Computed variants of a nanobody against a type II secretion system F family protein

Target sequence, a type II secretion system F family protein from Vibrionaceae, possibly one domain of it: MAQLAANKIRYYRWRGVNQGGKKITGVTLGFQEQEVRAQLTEQMIQVKKIKRTNPSTLDKIRNQMKSSDVTAITRQLATMIESGVPIVQALKLMASSHHKAEVRAVLTQVNTQVEAGASLSKALKSSSPLFDNFYCDLVATGEETGYLGQVFVRLATYREKSDAKRCEAMRSEAMRSDAKRCEA
Binder sequence, the starting nanobody: QVQLQESGGGLVQAGGSLRLSCAAAGRNFYVLSMGWFRQAPGKEREFVGTMNWLIDKTYYADSVKGRFIISRDNAKNTVYLQMNSLKPEDTAVYYCAARAYDFRRNRALDYWGQGTQVTVSS

Computed backbone of the complex, before any changes:
């Protein structure tokens, strides 16, 4: 059973034909081939070949979602939801603008599942291990009570303080080597 | 784990006021709610009020509504119970209660304090 790897972001290399009949190629991140095909079809690309591929070392460094990205995402969601932006619209906006491909893919997956009727907490949990049990349990509370905005504010605050503590601890230890990791 | 410590109890005249506090101490936890229960001699423990820590909503028993106010200090993981217009029937041992997420057990758990005596004289 593949439960340990079930929600892992993958790189898909593809070839297709656009609306103008030109042959085009690309690399798209997604959780499964069907998701990537659907995204390409929405872009009016007729997929001729699609295959899972491995990321280069540079691709991993540039595109990998990290704990600090979750913290930033959480703050952004808190701000938008508190301002009255619906969760689906907020996720779409963030997915379209984030500079890391993995973050875009994860947020797209979350949004797709919510649009399909899944709870936000379950959608987050299935889309990345960085949305841990604590995170998802608090989000579930926000869904059940109708106070998602306040819950995201609490999560953002908690994570920002937690990240700051980790950063200070790493600087203490980096009298040896690791100070630059806090800036990433 | 989480340990709850109440303070602020004592003797007060009817019509008076008293403020209880309860601090949650320990490691590897996140408070989800905190509140108060009380038990008078020979009676069952009864709910007084609670605050949901995530959404800042308070809930009170009918017997104390309008007289008791729950507040908090988020920086200290501390809940307060301001008791106004006290009556002799408010005499009881007041217990702090909390629900907190325990990061070692990866789940929410309930915790209780040892209690503090409040006595309201006529």
């Amino acid at each position: 059973m593949a439960q340990l790897a079930a929600n892992k972001i993958r790189y898909y290399r593809w070839r297709g034909v656009n609306q103008g009949g030109k042959k085009i190629t690309g690399v798209t991140l997604g959780f499964q081939e069907q998701e990537v095909r659907a995204q390409l079809t929405e872009q009016m690309i007729q997929v001729k070949k699609i295959k899972r591929t491995n990321p280069s070392t540079l691709d991993k460094i540039r595109n990998q979602m990290k704990s600090s990205d979750v913290t930033a995402i959480t703050r952004q969601l808190a701000t938008m939801i508190e301002s009255g932006v619906p969760i689906v619209q907020a996720l779409k906006l963030m997915a379209s603008s984030h500079h890391k491909a993995e973050v875009r893919a994860v947020l797209t997956q979350v949004n797709t599942q919510v649009e399909a009727g899944a709870s936000l907490s379950k959608a987050l949990k299935s889309s990345s291990p960085l949305f841990d049990n604590f995170y998802c349990d608090l989000v579930a509370t926000g869904e059940e009570t109708g106070y998602l905005g306040q819950v995201f504010v609490r999560l953002a605050t908690y994570r920002e303080k937690s990240d700051a503590k980790r950063c200070e601890a790493m600087r203490s230890e980096a009298m040896r080597s690791d100070a630059k990791r806090c800036e990433a | 784990q989480v340990q709850l410590q109440e303070s602020g109890g004592g003797l007060v005249q009817a019509g008076g006021s008293l403020r209880l506090s309860c601090a949650a101490a320990g490691r590897n936890f996140y408070v989800l709610s905190m509140g108060w229960f009380r038990q008078a001699p020979g009676k069952e423990r009864e709910f007084v009020g609670t605050m949901n820590w995530l959404i800042d909503k308070t809930y009170y028993a009918d017997s104390v509504k309008g007289r008791f106010i729950i507040s908090r200090d988020n920086a200290k993981n501390t809940v307060y119970l301001q008791m106004n217009s006290l009556k002799p029937e408010d005499t009881a041992v007041y217990y702090c209660a909390a629900r907190a997420y325990d990061f070692r057990r990866n789940r929410a758990l309930d915790y209780w304090g040892q209690g503090t005596q409040v006595t309201v004289s006529s």

The structures and the changes in binding reported here were all predicted by computation; none was measured. Binder residues are numbered sequentially along the chain shown, not by an antibody scheme.

The site on the target was mostly helical. Target residues Asn133, Phe134, Leu138, Arg154 and Tyr158 lay in helices, and Tyr147 sat in a loop. In the starting model, Tyr30 in the binder's CDR1 packed against Phe134 and Tyr158. In CDR2, Leu54 lay against Leu138, Thr141 and Arg154 and made a backbone hydrogen bond to Arg154, Ile55 packed on Tyr147, Asp56 formed a salt bridge with Arg154, and Lys57 packed on and hydrogen-bonded to Tyr147. In CDR3, Tyr101 packed on Phe134, Phe103 on Phe134 and Tyr158, and Asn106 on Asn133. The binder's framework Arg72 sat near Arg154, a pair of like charges. This starting design was the first running best.

Variant 1. The mutations were N52D and L54I, both in CDR2. Asn52 had no steady contact with the target; Leu54 had the contacts given above. Computed N52D with L54I vs. the running best: predicted positive for binding. Asp52 still had no steady contact. Ile54 packed on Val151 and Arg154 and kept its backbone hydrogen bond to Arg154, while Ile55 now also reached Gln150 and Tyr101 hydrogen-bonded to the backbone of Phe134. The Asp56 salt bridge and the packing of Lys57 on Tyr147 were lost. The gain may reflect a better fit of the greasy CDR2 side chains, but the two mutations were not separated. Both were carried forward.

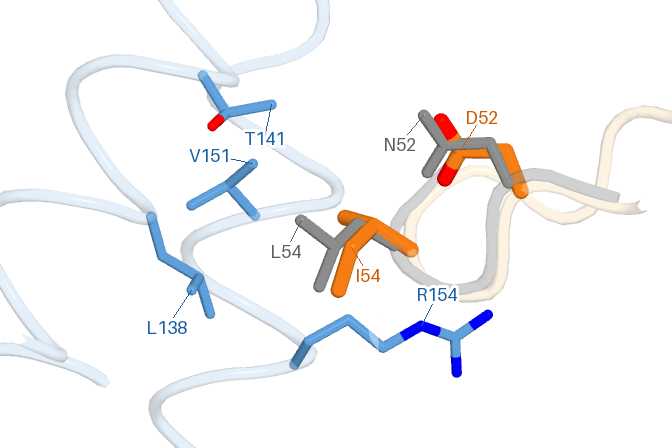
Close-up of L54I and N52D, with the old side chains in gray, the new ones in orange, and target residues Leu138, Thr141, Val151 and Arg154 in blue. These views use one predicted model apiece and draw its polar contacts as dashes; a bond that most other predictions lack is treated as absent in the text.

Variant 2. The mutations were Y30W in CDR1 and I54R in CDR2. Tyr30 packed on Phe134 and Tyr158; Ile54 packed on Val151 and Arg154, with its backbone bonded to Arg154. Mutation: Y30W, I54R | predicted binding call: far weakened relative to the running best. The model gave no dependable placement, so new contacts could not be read. One likely problem is that Arg54 would bring a positive charge toward the target's Arg154, though the effect of Trp30 cannot be told apart from it. The running best stood.

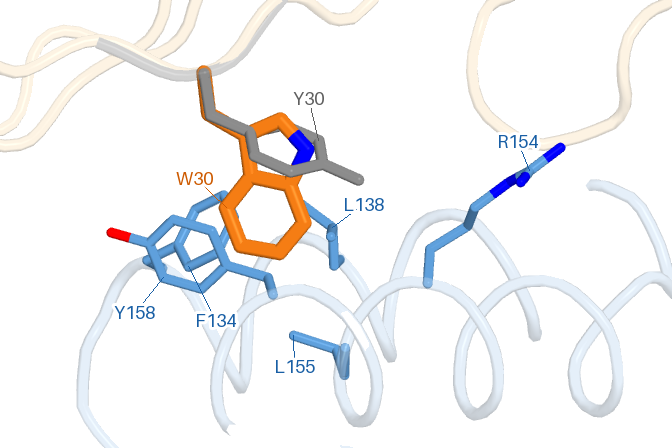
Close-up of Y30W, with the variant laid onto the earlier design's pose, near target residues Phe134, Leu138, Arg154, Leu155 and Tyr158.

Variant 3. The mutation was F103W, in CDR3, where Phe103 packed on Phe134 and Tyr158. If F103W is made, the binder is predicted to bind the target far worse. The complex was not modelled with any confidence, so its contacts say little. Tryptophan is bulkier than phenylalanine, and lack of room is a plausible reason. The mutation was dropped.

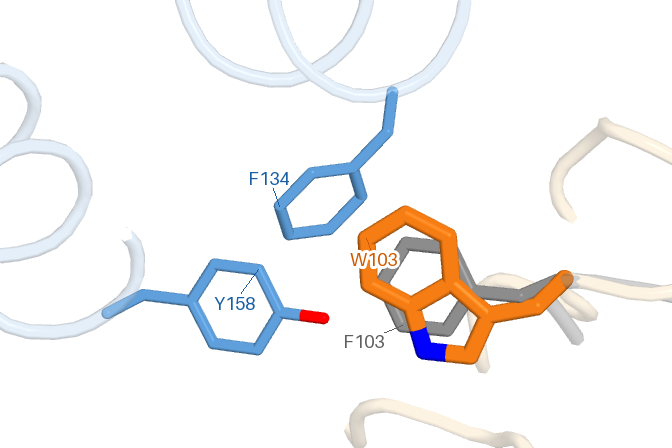
Close-up of F103W beside target residues Phe134 and Tyr158.

Variant 4. The mutation was F103L, at the same CDR3 position, with Phe103 still packed on Phe134 and Tyr158. Should the binder carry F103L, its affinity for the target is predicted to rise. Leu103 kept the packing on Phe134 and gave up Tyr158. Nearby, Ile54 also packed on Gln150, and the Tyr101 side chain exchanged its hydrogen bond to the Phe134 backbone for one to Asp137. A smaller side chain that is still greasy probably suits this spot better. F103L joined the running best.

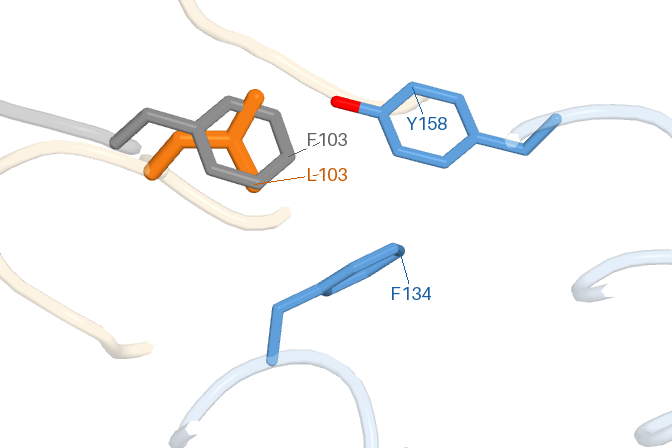
Close-up of F103L beside target residues Phe134 and Tyr158.

Variant 5. The mutations were I55M in CDR2 and N106G in CDR3. Ile55 packed on Tyr147 and Gln150, and Asn106 packed on Asn133. With I55M and N106G, the binder likely ranks far below the running best as a predicted binder. Met55 kept both of its neighbors, whereas Gly106 lost Asn133 and only grazed Asp137. Glycine has no side chain to offer, which may have cost contact here, but the pair was tested together and Met55 is not cleared. Neither mutation was kept.

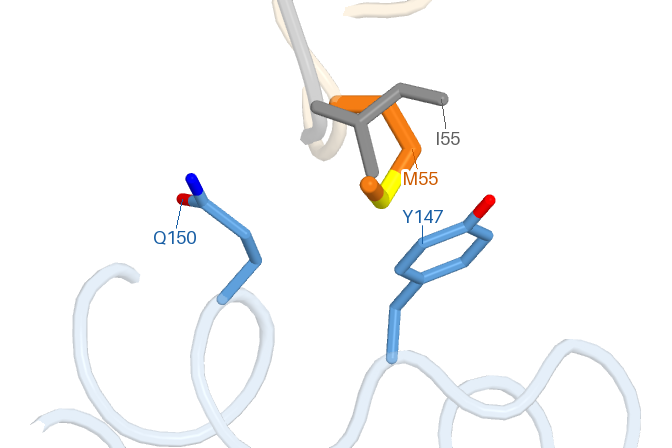
Close-up of I55M beside target residues Tyr147 and Gln150.

Variant 6. The mutations were I54V in CDR2 and L103R in CDR3. Ile54 packed on Gln150, Val151 and Arg154 and held its backbone hydrogen bond to Arg154; Leu103 packed on Phe134. The complex formed by the target and the binder bearing I54V and L103R is predicted to be much looser than with the running best. No trustworthy arrangement of the complex emerged. Arginine would place a charge where a greasy side chain had met Phe134, a likely penalty, but any share due to Val54 is unknown. The running best was unchanged.

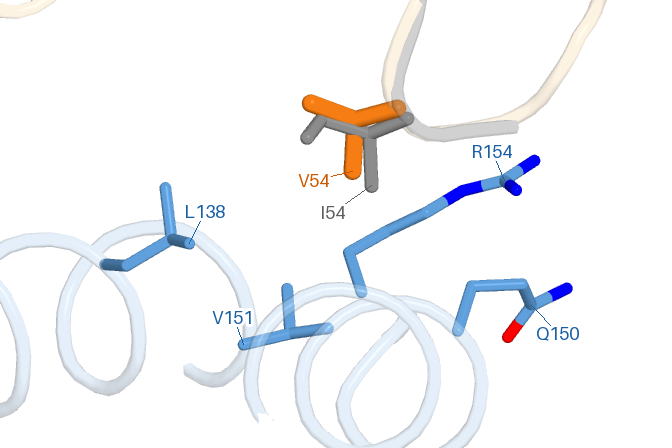
Close-up of I54V, with the variant laid onto the earlier design's pose, near target residues Leu138, Gln150, Val151 and Arg154.

Variant 7. The mutations were I54L in CDR2 and L103D in CDR3, at the same two positions and with the same starting contacts as in variant 6. Computed I54L with L103D vs. the running best: predicted strongly negative for binding. The model was too uncertain to list contacts. Leucine had occupied position 54 in the starting design, so the charged Asp103, set against Phe134, is the easier suspect, though this pair does not prove it. Both mutations were set aside.

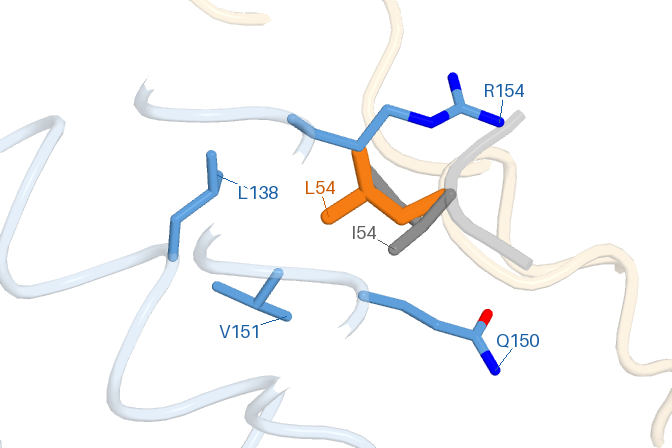
Close-up of I54L near target residues Leu138, Gln150, Val151 and Arg154.

Variant 8. The mutations were L32P in CDR1 and Y101R in CDR3. Leu32 made only slight contact with Leu138, while Tyr101 packed on Phe134 and Asp137 and hydrogen-bonded to Asp137. Mutation: L32P, Y101R | predicted binding call: far weakened relative to the running best. The binder's placement could not be modelled reliably. Arg101 has a charge that could in principle suit Asp137, but it lacks the aromatic ring that lay on Phe134, which may matter more. Pro32 could also have contributed. The running best stayed in place.

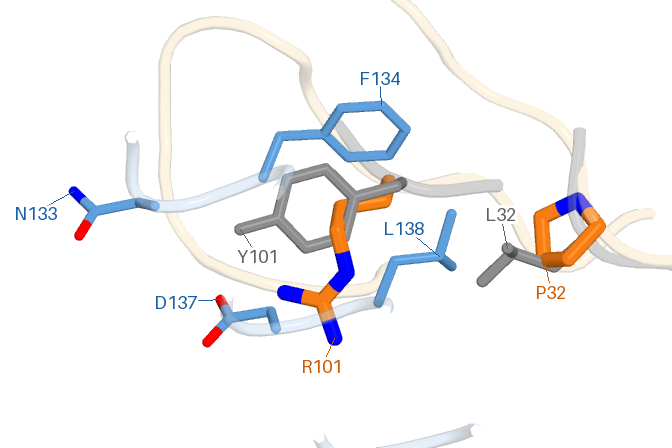
Close-up of Y101R and L32P, with the variant laid onto the earlier design's pose, near target residues Asn133, Phe134, Asp137 and Leu138.

Variant 9. The mutations were I55A in CDR2 and L103T in CDR3. Ile55 packed on Tyr147 and Gln150, and Leu103 on Phe134. If I55A and L103T are made, the binder is predicted to bind the target far worse. No contacts could be assigned with confidence. Both changes reduce greasy surface, which probably weakened the packing, but their shares are unknown. Neither was carried forward.

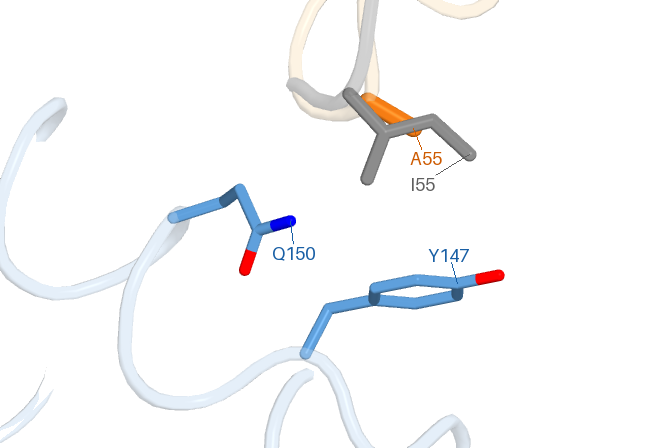
Close-up of I55A, with the variant laid onto the earlier design's pose, near target residues Tyr147 and Gln150.

Variant 10. The mutations were I55A and D56Y, neighbors in CDR2. Ile55 packed on Tyr147 and Gln150; Asp56 touched Arg154 only lightly, its salt bridge having gone in variant 1. Should the binder carry I55A and D56Y, its affinity for the target is predicted to fall sharply. The modelled pose was again unreliable. Alanine offers less bulk to Tyr147, and that may be part of the cause, but the loss of a negative charge near Arg154 cannot be excluded. The running best held.

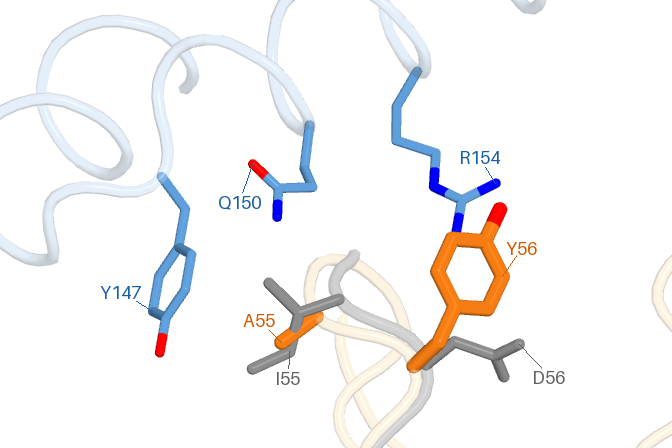
Close-up of I55A and D56Y, with the variant laid onto the earlier design's pose, near target residues Tyr147, Gln150 and Arg154.

Variant 11. The mutation was Y101D, in CDR3, where Tyr101 packed on Phe134 and Asp137 and hydrogen-bonded to Asp137. With Y101D, the binder likely ranks far below the running best as a predicted binder. No firm pose was available. As a single mutation, this one ties the predicted loss to position 101: aspartate removes the aromatic ring and would set a negative charge near the target's own Asp137. The mutation was dropped.

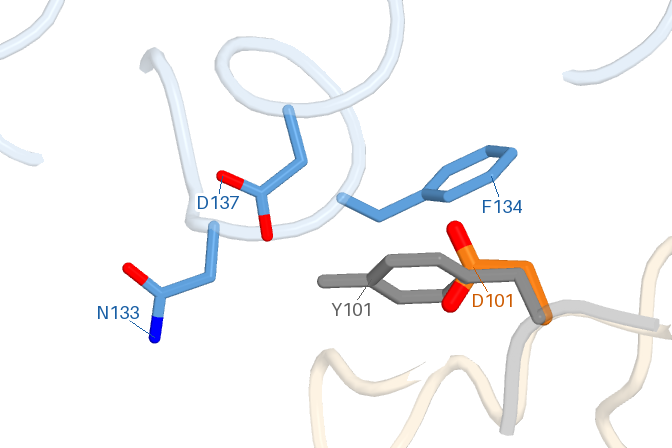
Close-up of Y101D, with the variant laid onto the earlier design's pose, near target residues Asn133, Phe134 and Asp137.

Variant 12. The mutation was Y30F, in CDR1, where Tyr30 packed on Phe134 and Tyr158. The complex formed by the target and the binder bearing Y30F is predicted to be much looser than with the running best. Phe30 nevertheless kept both partners and added Leu138. The contacts do not explain the result. The change removes only a hydroxyl, so that polar group seems to matter in the prediction, for reasons the model does not show. Tyr30 was retained.

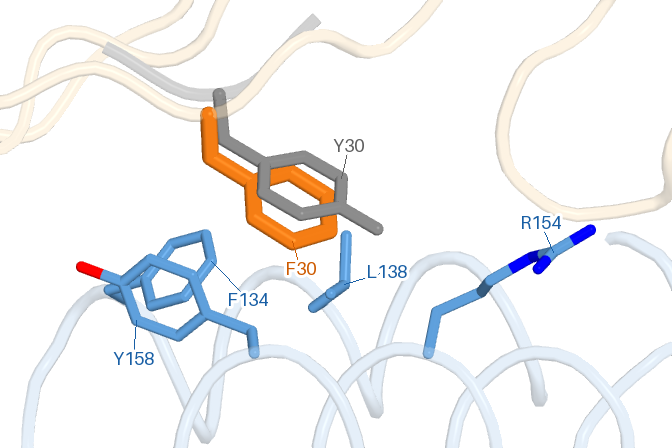
Close-up of Y30F near target residues Phe134, Leu138, Arg154 and Tyr158.

Variant 13. The mutations were I54R in CDR2 and N106I in CDR3. Ile54 packed on Gln150, Val151 and Arg154, with its backbone bonded to Arg154; Asn106 packed on Asn133. Computed I54R with N106I vs. the running best: predicted strongly negative for binding. The contacts could not be resolved. Like charges at binder Arg54 and target Arg154 offer a plausible reason, as in variant 2, but Ile106 also swapped a polar side chain for a greasy one beside Asn133. Neither was kept.

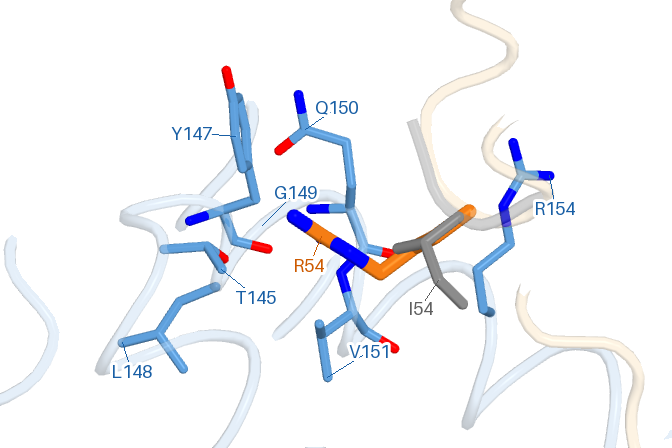
Close-up of I54R, with the variant laid onto the earlier design's pose, near target residues Thr145, Tyr147, Leu148, Gly149, Gln150, Val151 and Arg154.

Variant 14. The mutations were N28D in CDR1 and N106S in CDR3. Asn28 had no steady contact with the target, and Asn106 packed on Asn133. Mutation: N28D, N106S | predicted binding call: improved relative to the running best. Ser106 still packed on Asn133 and now hydrogen-bonded to it as well; Asp28 had no steady contact. A small polar side chain facing a polar one is a reasonable explanation, but Asp28 was not tested apart from it. Both mutations entered the running best.

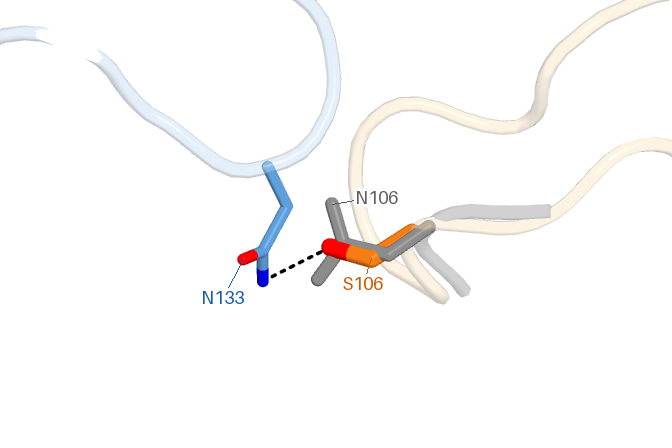
Close-up of N106S beside target residue Asn133.

Variant 15. The mutations were Y30D in CDR1 and Y101W in CDR3. Tyr30 packed on Phe134 and Tyr158; Tyr101 packed on Phe134 and Asp137 and hydrogen-bonded to Asp137. If Y30D and Y101W are made, the binder is predicted to bind the target far worse. The binder shifted on the target. Asp30 packed on Tyr158 and paired with Lys161, Asp28 paired with Lys165, and Leu32 packed on Phe134 and Tyr158. Trp101 packed on Phe134 and Tyr158 and hydrogen-bonded to Ser162 and the Tyr158 backbone. The backbone hydrogen bonds from Trp53 and Ile54 to Arg154 were lost, as was the packing of Ile55 on Gln150. The new salt bridges apparently did not repay those losses. The running best remained.

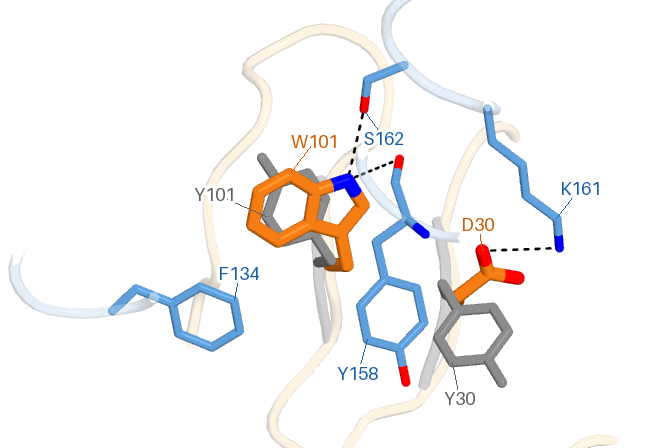
Close-up of Y101W and Y30D, with the old binder laid onto the new pose, near target residues Phe134, Tyr158, Lys161 and Ser162.

Variant 16. The mutations were Y30N in CDR1 and I55P in CDR2. Tyr30 packed on Phe134 and Tyr158, and Ile55 on Tyr147 and Gln150. Should the binder carry Y30N and I55P, its affinity for the target is predicted to fall sharply. The model did not settle on a clear pose. Asparagine lacks the aromatic ring that met Phe134 and Tyr158, a likely cost, though Pro55 may share the blame. Both were rejected.

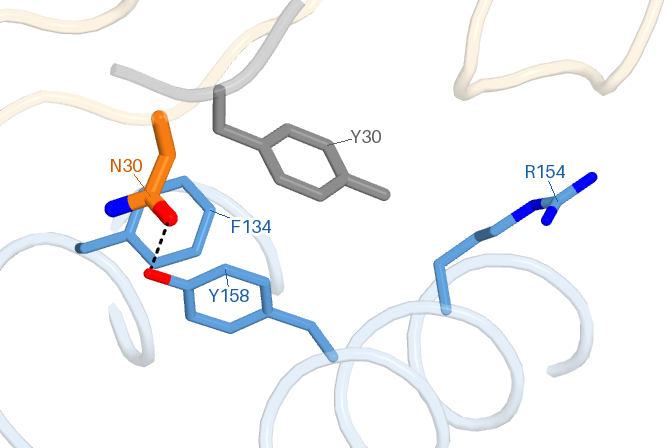
Close-up of Y30N near target residues Phe134, Arg154 and Tyr158.

Variant 17. The mutations were I54F in CDR2 and Y101D in CDR3. Ile54 packed on Val151 and Arg154 and kept its backbone bond to Arg154; Tyr101 packed on Phe134 and Asp137 and hydrogen-bonded to Asp137. With I54F and Y101D, the binder likely ranks far below the running best as a predicted binder. No contacts could be read reliably. Y101D had already been predicted to be very harmful alone in variant 11, so it may account for the loss, and Phe54 remains unjudged. Neither was adopted.

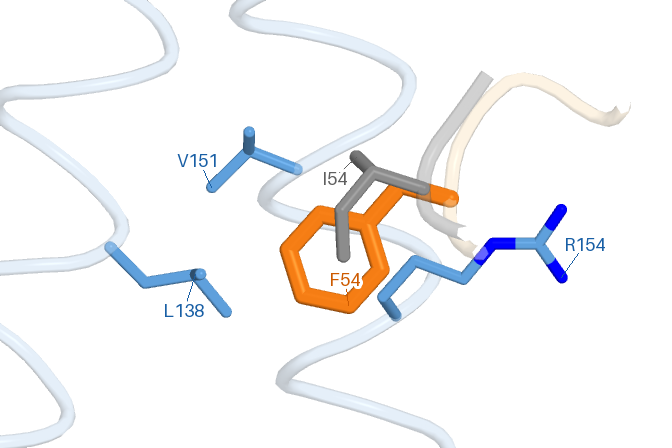
Close-up of I54F, with the variant laid onto the earlier design's pose, near target residues Leu138, Val151 and Arg154.

The overall best was therefore the design from variant 14, carrying N28D, N52D, L54I, F103L and N106S. It was predicted to bind far better than the starting design, with a confidently modelled interface.

Final binder sequence: QVQLQESGGGLVQAGGSLRLSCAAAGRDFYVLSMGWFRQAPGKEREFVGTMDWIIDKTYYADSVKGRFIISRDNAKNTVYLQMNSLKPEDTAVYYCAARAYDLRRSRALDYWGQGTQVTVSS

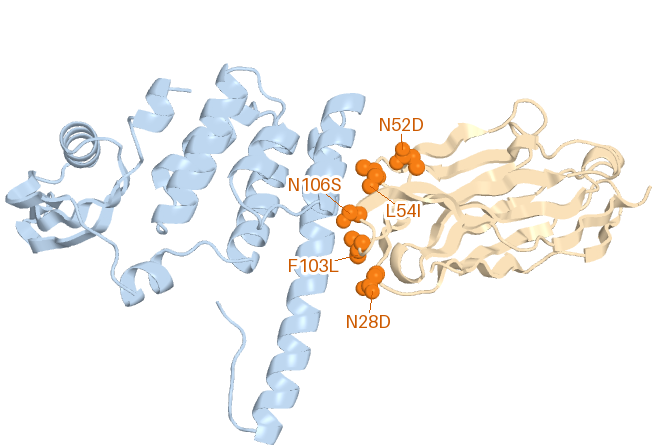
The whole final complex, with the target in pale blue, the binder in pale orange, and the side chains that differ from the start as orange spheres.

What this target wants from a binder, as far as the predictions go, is a greasy and aromatic surface with a few well-placed polar groups. At binder position 30, they favor tyrosine against Phe134 and Tyr158; even phenylalanine was predicted to be much worse. At position 101, they favor tyrosine, which packs on Phe134 and hydrogen-bonds to Asp137; aspartate failed alone, while arginine and tryptophan failed only in company. At position 103, leucine was favored over phenylalanine, and tryptophan was predicted to be poor; arginine, aspartate and threonine also fell in pairs, so a medium-sized greasy side chain is the safest reading.

In CDR2, the predictions favor isoleucine at 54, near Val151 and Arg154, and at 55, against Tyr147 and Gln150. No replacement at either position was tested alone after variant 1, so the case for them is weaker. Arginine at 54 is best avoided near Arg154, since both pairs containing it failed. At 106, serine beside Asn133 looks favorable, and glycine and isoleucine look doubtful, again from paired mutations. Asp28 and Asp52 came along with predicted gains but made no steady contact in the designs that were kept, so their value is unresolved.